# Reading a minibinder's interface with a putative O-acetyltransferase

The surface this binder covers is a helix near the target's N-terminus, where hydrophobic side chains run between lysines and arginines, together with neighbouring loops. The target is a putative O-acetyltransferase from Gammaproteobacteria, possibly a single domain of it, and the binder has 65 residues. Every structure and binding outcome here is predicted, and none is measured.

Target sequence: MRILKIIISVLLFIKKKRKKIPDSAIINLTSHVDKHSVIGKCCYIGKNVYITKSIIGNYTSIANNVSIGQGEHKVDAVSTSSMFYDNEFEDLTQNDCIIGNDVWLGTGVTVLRGVRIGDGAIIGANAVVTKNIPDYCIAVGVPAKVIKRRLPVNVTEKIKETKWWNDEYEVAKDKIICLTNELKL

Starting binder: MEPFEITLADVLRSAGFTDEEIAERLAYGKRNANHYDDVTRDDLTDLLDELGFTDDQKARILALV

Modelled complex:
Amino acid sequence: MRILKIIISVLLFIKKKRKKIPDSAIINLTSHVDKHSVIGKCCYIGKNVYITKSIIGNYTSIANNVSIGQGEHKVDAVSTSSMFYDNEFEDLTQNDCIIGNDVWLGTGVTVLRGVRIGDGAIIGANAVVTKNIPDYCIAVGVPAKVIKRRLPVNVTEKIKETKWWNDEYEVAKDKIICLTNELKL
Amino acid sequence: MEPFEITLADVLRSAGFTDEEIAERLAYGKRNANHYDDVTRDDLTDLLDELGFTDDQKARILALV
Repeated sequence: MRILKIIISVLLFIKKKRKKIPDSAIINLTSHVDKHSVIGKCCYIGKNVYITKSIIGNYTSIANNVSIGQGEHKVDAVSTSSMFYDNEFEDLTQNDCIIGNDVWLGTGVTVLRGVRIGDGAIIGANAVVTKNIPDYCIAVGVPAKVIKRRLPVNVTEKIKETKWWNDEYEVAKDKIICLTNELKL
Repeated sequence: MEPFEITLADVLRSAGFTDEEIAERLAYGKRNANHYDDVTRDDLTDLLDELGFTDDQKARILALV
């Protein structure tokens, strides 16, 4: 019902303001972004997404059922149980997790801690990202492997030079239109 | 304003929002409602609880849907 959707949208905006998430970012109700995470402008976060102590760049699209930077248990201690950790949250979240700008994470993707995903990268549905992914690469699988570049290097160098993702939507839109025409895309 | 908007505004005012904040949130909500296509009444209840609305405030909002 339209009224329900409007009320939910109002309440989620209140939630975003309290979490200092940019007004331009859309976060679905069933998704969880913890207080230690930073979400860039103009992001879309789908349903049932879990983001823990991670940095998400601008204009990044995160599909449904994505898990980013969840806690990691010690593998070289006597026990794997976090019941024995002195500072449970800090111990579980020691490594960084950084997602770049203009990234697309497909549905069901898992991004482990210690990973940096480069600007403009695409991660295929249900991939498990265990290592860094370079800018403008497409990675798929478990564990995720780079299968190709999204666009030729000379094209992506021109796009990156504009830093278009640093701009507010209307300016970014104009840059995208100009780049599309110039690059014949 | 639609009648449900008047009630929602009154509830937000009782929760301590200023008229300017209420207007901003209503405008945002109407503009962005289409992003939330699978929401349920239970989702609304959970969100109201998370945000710390009183039982009376929740009841008034839930009556709108």

Mutations are always in the binder. Each design is built on the running best, initially the starting binder, and compared with it.

## The central loop and its flanking helices

Design 1 combines Y36M and D43W. Loop residue Y36 packs against target I8, S9 and L12, while D43 in helix 3 meets target L29. How does this design stack up against the running best in predicted binding?

Result: Behind it. M36 trades target L12 for K5 and L29, and W43 spreads onto target I8 and L12. Binder Y28 loses its hydrogen bond to the target backbone, so the new packing may come at the cost of fit nearby.

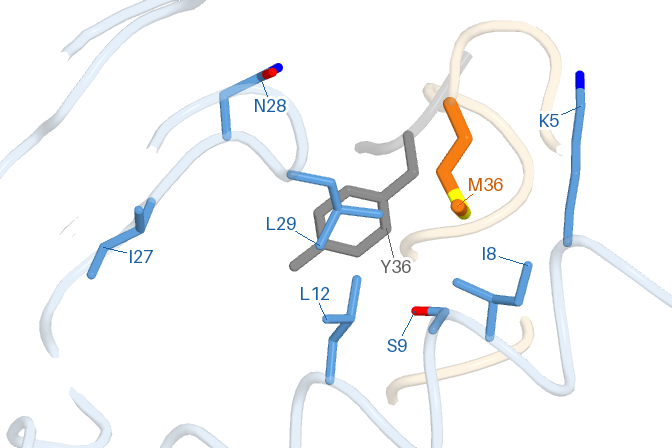
Y36M near target I8, S9 and L12, with the old side chain gray, the new one orange and target residues blue. These views use one predicted model apiece and draw its polar contacts as dashes; the text goes by what most predictions agree on, which may be fewer bonds.

Design 2 pairs R25F with H35R. R25 in helix 2 lies against target F13 and I14, and loop residue H35 against target I26. What is the likely effect?

Result: Likely no real change in binding. Both replacements keep the same partners. Arginine's long hydrocarbon stem may already supply much of the packing that phenylalanine offers.

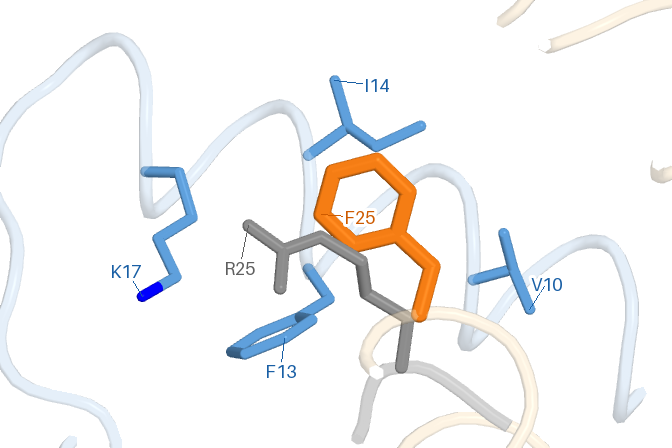
R25F near target F13 and I14.

Design 3 makes H35R alone, at the contact with target I26. Does it gain or lose predicted affinity?

Result: Neither; it stays about level. R35 rests on target I26 without finding a partner for its charge. Binder Y28 and G29 lose hydrogen bonds to the target, as in design 2, at little apparent cost.

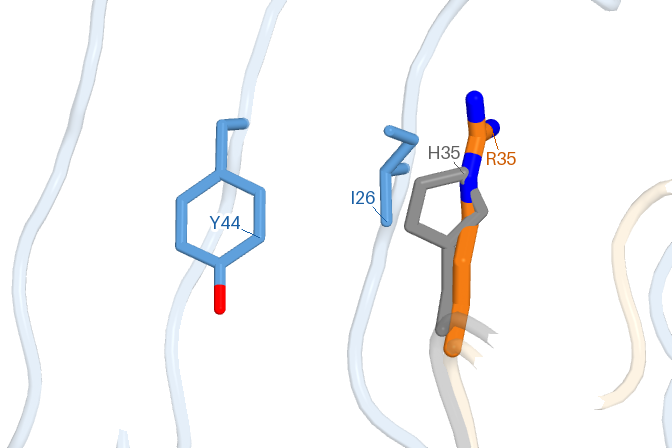
H35R near target I26 and Y44.

Design 4 introduces L47G and E50A in helix 3. L47 covers target L11 and L12, and E50 forms a salt bridge with target K15. Does predicted binding go down?

Result: No, it holds steady. G47 only grazes target L29, and A50 has no lasting contact. Binder D38 and D43 make new polar contacts with target K47, which may compensate.

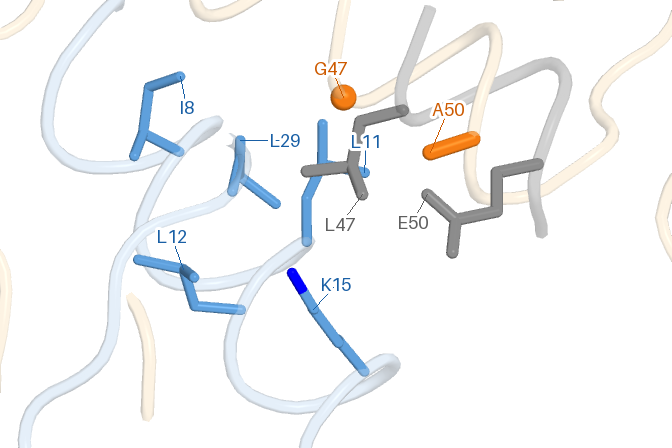
L47G and E50A near target L11, L12 and K15.

Design 5 carries E24H, D37S, L44F and L47P. E24 packs on target F13 and pairs with K17, and D37 brushes target K5. L44 and L47 cover target L4, I7, I8, L11 and L12. How does it compare in predicted binding?

Result: Far behind, with no reliable placement on the target. Proline lacks the backbone hydrogen a helix needs and could disrupt helix 3, though the other mutations may contribute.

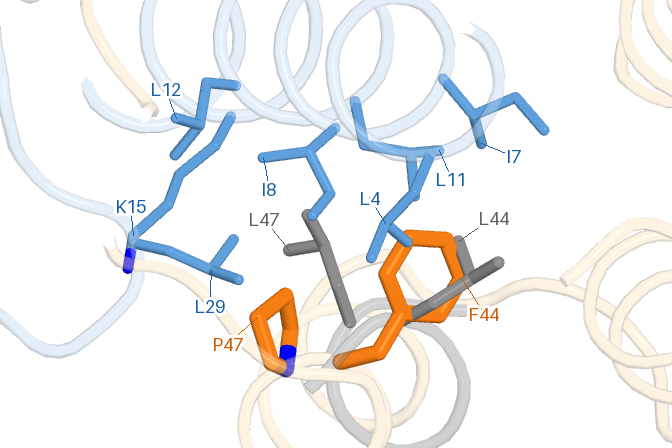
L44F and L47P near target I7, I8, L11 and L12.

Design 6 makes E24W, Y28I, G29I and L51I. E24 pairs with target K17, Y28 hydrogen-bonds to target K16 and D23, and G29's backbone bonds to target S9. L51 spans target L11, I14, K15 and R18. What is the likely effect?

Result: Likely a loss in binding. I29 adds packing on target S9, V10 and F13, but W24 has no stable contact, I28 loses tyrosine's hydrogen bonds, and I51 packs only on target L11. These losses probably outweigh the addition.

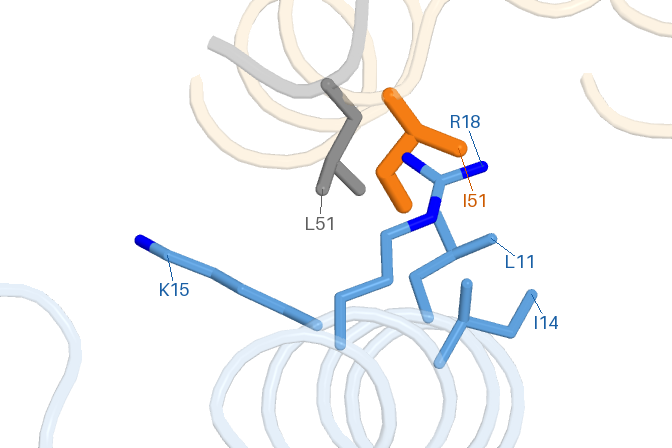
L51I near target L11, I14, K15 and R18.

Design 7 makes L44V, where helix 3 meets target L4, I7 and I8. Does it gain or lose predicted affinity?

Result: Neither, to any clear degree. Valine gives up target L4 but keeps I7 and I8, and binder L47 now reaches I8 too. A shorter hydrophobic side chain seems sufficient here.

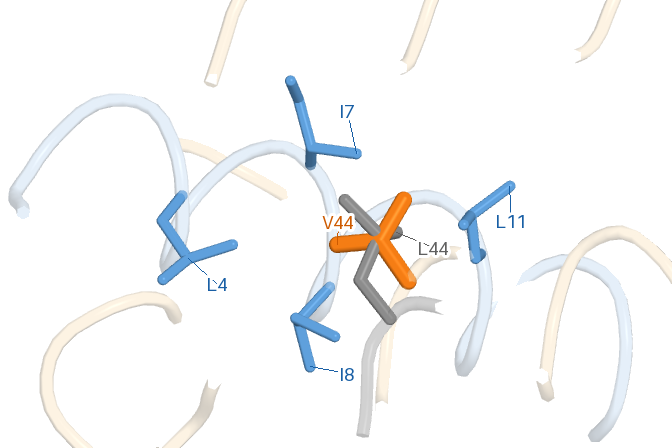
L44V near target L4, I7 and I8.

Design 8 makes V39A. This loop valine sits against target L4, K5 and I8. Does predicted binding go down?

Result: No, it goes up, and V39A is carried forward in the new running best. Alanine makes only light contact, but binder Y36 gains a hydrogen bond to the backbone of target I27, and binder D37 packs on target K5. Removing the branched side chain may let the loop settle more closely.

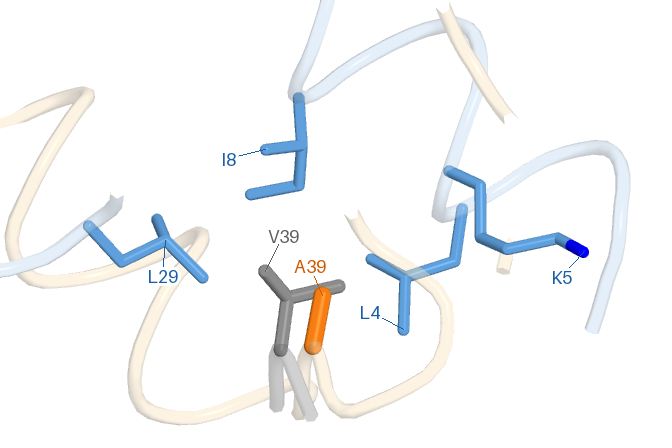
V39A near target L4, K5, I8 and L29.

## Along the target helix

Design 9 combines F4H, L12N, Y36F and L48G. In helix 1, F4 covers target I3 and I6, and L12 grazes target V10 and I14. Y36 packs along the target helix and bonds to target I27, while L48 meets target L11. How does it stack up in predicted binding?

Result: Far behind, and its position on the target is uncertain. Together the mutations remove hydrophobic bulk and tyrosine's hydroxyl, which could undermine both fold and interface.

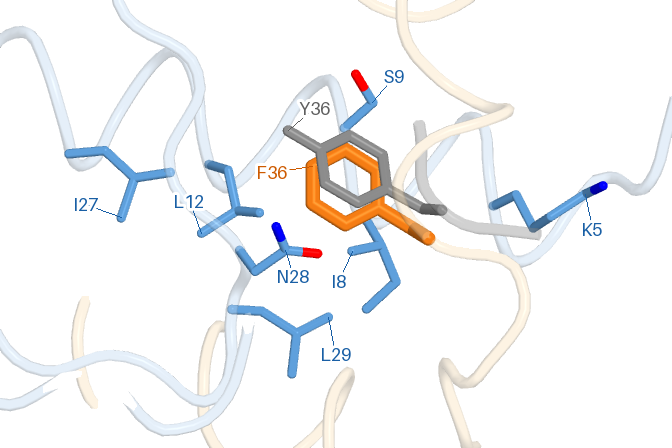
Y36F near target I8, S9, L12 and I27.

Design 10 makes R25F alone, beside target F13 and I14. What is the likely effect?

Result: Likely no real change in binding. The ring packs on the same residues as arginine did. Elsewhere, binder E2 gains a salt bridge to target R2 and binder D37 loses packing on target K5, changes that may offset each other.

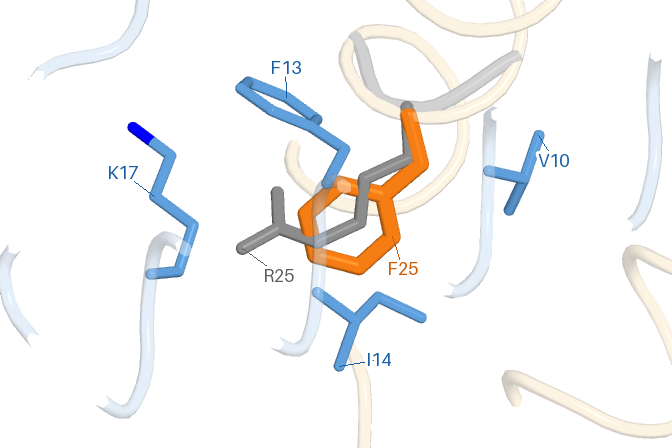
R25F near target V10, F13 and I14.

Design 11 carries R25Q, D43W, L48M and L64V. R25 meets target F13 and I14, while D43, L48 and L64 meet target L29, L11 and I7, respectively. Does it gain or lose predicted affinity?

Result: It is predicted to lose affinity. Q25 keeps its partners and W43 adds target T30, but M48 and V64 make only faint contact. Looser packing may be responsible, along with the loss of binder E24's salt bridge and Y36's hydrogen bond.

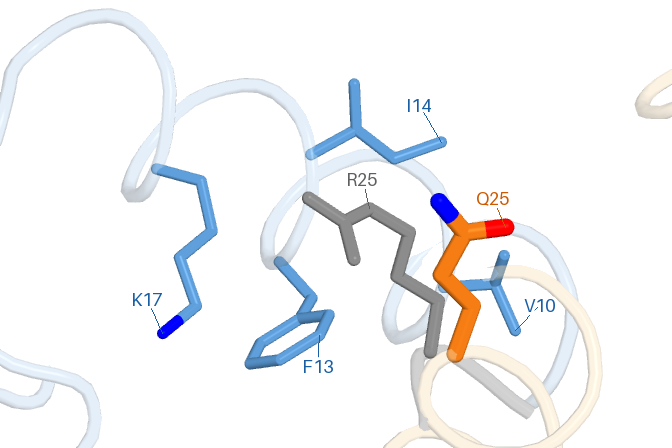
R25Q near target F13, I14 and K17.

Design 12 makes L47Y, replacing the leucine over target L11 and L12. Does predicted binding go down?

Result: Yes, it drops. Tyrosine keeps those partners, adds target I8 and L29, and hydrogen-bonds to the L29 backbone. Binder Y36 loses contact with target N28, but the contacts offer no clear explanation for the drop.

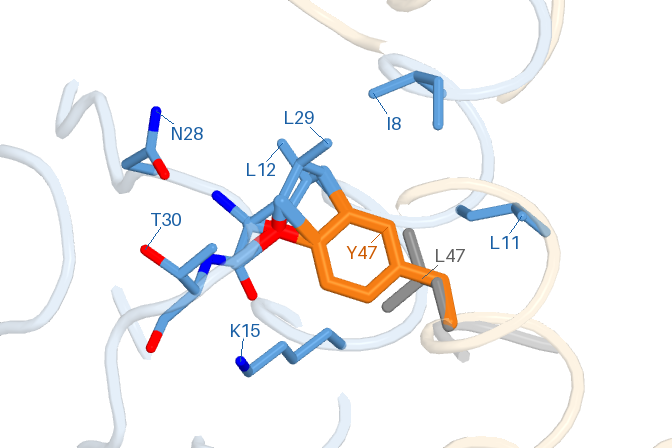
L47Y near target I8, L11, L12 and L29.

Design 13 makes L8Y, A33V, D38E and L51V. L8 touches target V10, A33 sits on target K5 and I6, and D38 pairs with target K47. L51 lies along the target helix from L11 to R18. How does it compare in predicted binding?

Result: Far behind, with no dependable bound structure. Larger residues at 8 and 33 may crowd their surroundings, and valine shortens the reach at 51, but the effects cannot be separated.

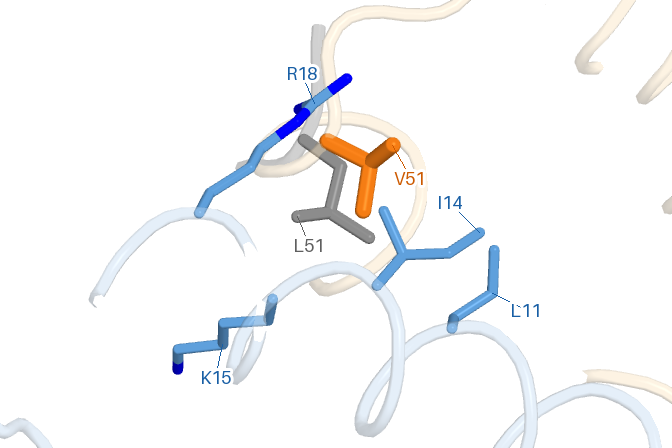
L51V near target L11, I14, K15 and R18.

Design 14 combines K30F, Y36I, L44Y and V65F. K30 touches target I6, and Y36 packs on target I8, S9, L12 and N28 while bonding to I27. L44 covers target L4 and I8, and terminal V65 meets target M1, I3 and L4. What is the likely effect?

Result: Likely a loss in binding. The new aromatic residues all find hydrophobic partners, but I36 loses target L12, I27 and N28, and binder D37 loses its hold on target K5. The disturbed loop is a plausible cause.

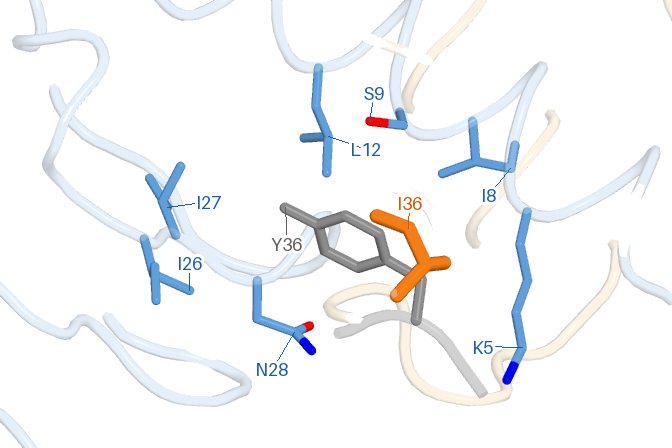
Y36I near target I8, S9, L12 and I27.

Design 15 makes R25W, again against target F13 and I14. Does it gain or lose predicted affinity?

Result: It is predicted to lose affinity. Tryptophan has the same partners, so contacts alone do not explain this. Since phenylalanine is tolerated, the larger ring system may fit less comfortably.

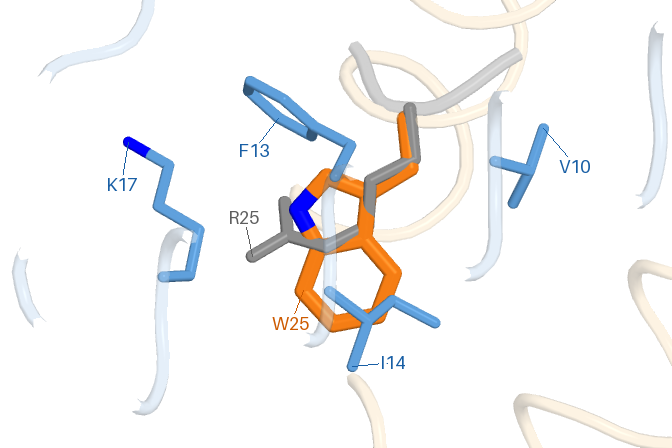
R25W near target F13 and I14.

## Helix packing and the target loops

Design 16 carries R25F, L44I, L47Y and I61L. R25 meets target F13 and I14, L44 covers target L4 and I8, L47 covers target L11 and L12, and I61 in helix 4 touches target I7. Does predicted binding go down?

Result: No, it goes up, and all four mutations enter the running best. F25 and L61 keep their partners, while I44 trades target L4 for L11. Y47 packs on target L11, K15 and L29, now hydrogen-bonding to the K15 backbone. Alone, R25F is neutral and L47Y unfavorable, so the accompanying mutations may help tyrosine find a better position.

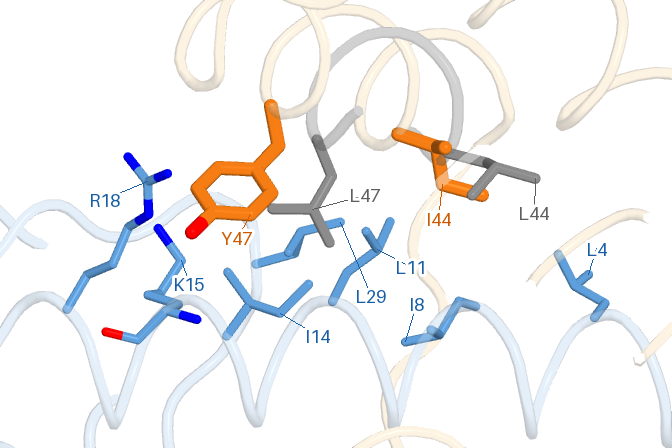
L47Y and L44I near target I8, L11, K15 and L29.

Design 17 pairs L12F with H35R. L12 only skims target V10 and I14, and H35 rests on target I26. How does it stack up in predicted binding?

Result: Far ahead, and both mutations join the running best. F12 packs against target V10 and I14. R35 keeps target I26 and adds a salt bridge and backbone hydrogen bond to target D23, despite the nearby positive charge of K16. Binder Y36 also bonds to target K16. Fuller packing and charge pairing may both help, but H35R is neutral in the starting binder and L12F is never tested alone, so neither can take sole credit.

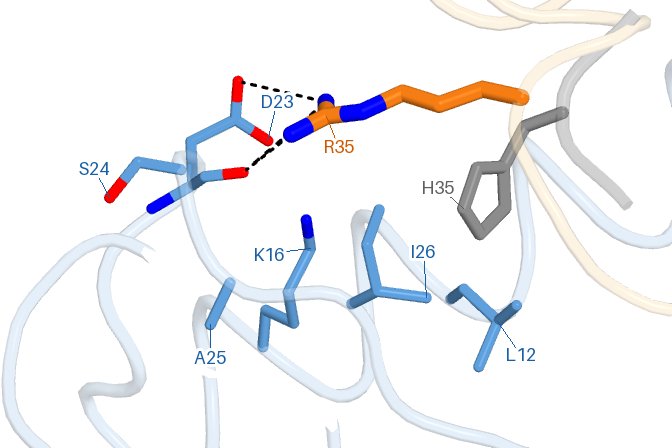
H35R near target K16, D23 and I26.

Design 18 makes K30N, I44E, Y47F and L61F. K30's backbone bonds to target R2, and I44 packs on target I8 and L11. Y47 lies on target L11, K15 and L29 and bonds to K15, while L61 grazes target I7. What is the likely effect?

Result: Likely a large loss in binding, with no trustworthy placement on the target. Glutamate puts a charge at a hydrophobic contact, a plausible cause, although the other mutations may share responsibility.

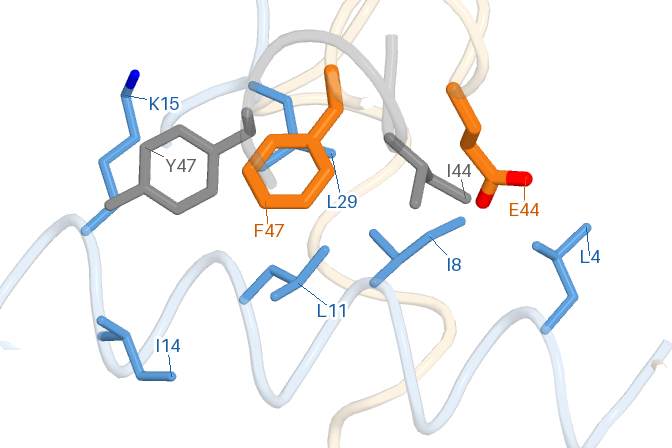
Y47F and I44E near target I8, L11 and K15, with the variant overlaid on the earlier design's pose.

## What this target wants from a binder

Design 17 is the best overall, with a confidently modelled interface and far better predicted binding than the start. It carries L12F, R25F, H35R, V39A, L44I, L47Y and I61L.

Final binder: MEPFEITLADVFRSAGFTDEEIAEFLAYGKRNANRYDDATRDDITDYLDELGFTDDQKARLLALV

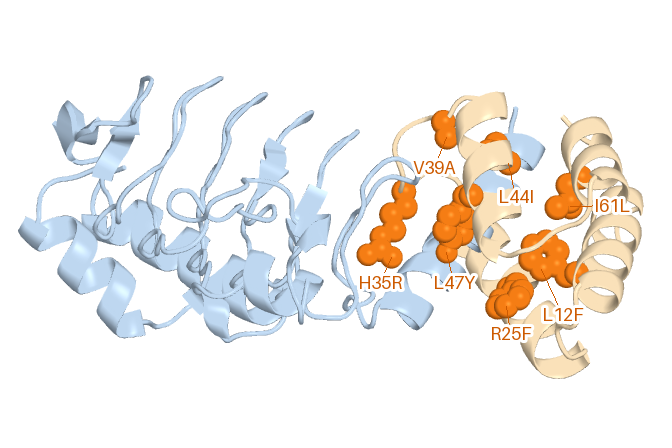
The final complex, with the target pale blue, the binder pale orange and side chains that differ from the start as orange spheres.

The predictions favor hydrophobic cover along the target helix. Binder F4, L64 and V65 cover the region of target I3, L4, I6 and I7. Binder F12, F17 and F25 gather around target V10, F13 and I14, while binder I44, Y47, L48 and L51 follow the strip from target I8 and L11 to R18.

Around this strip, the favored design uses polar groups with specific partners: binder E24 with target K17, binder Y28 and R35 with target D23, and binder Y36 with target K16. Every design replacing Y36 fares worse, though each has other mutations too.

Size and context matter. The predictions favor a small alanine at binder position 39 and accept leucine, valine or isoleucine at 44. Arginine at 35 and tyrosine at 47 accompany gains only in particular combinations. The predictions argue against tryptophan at 25 and tyrosine introduced alone at 47. More tentatively, since the evidence comes from combined mutations, they discourage tryptophan at 43, proline in helix 3, and charged or polar residues at hydrophobic positions such as 4, 12 and 44.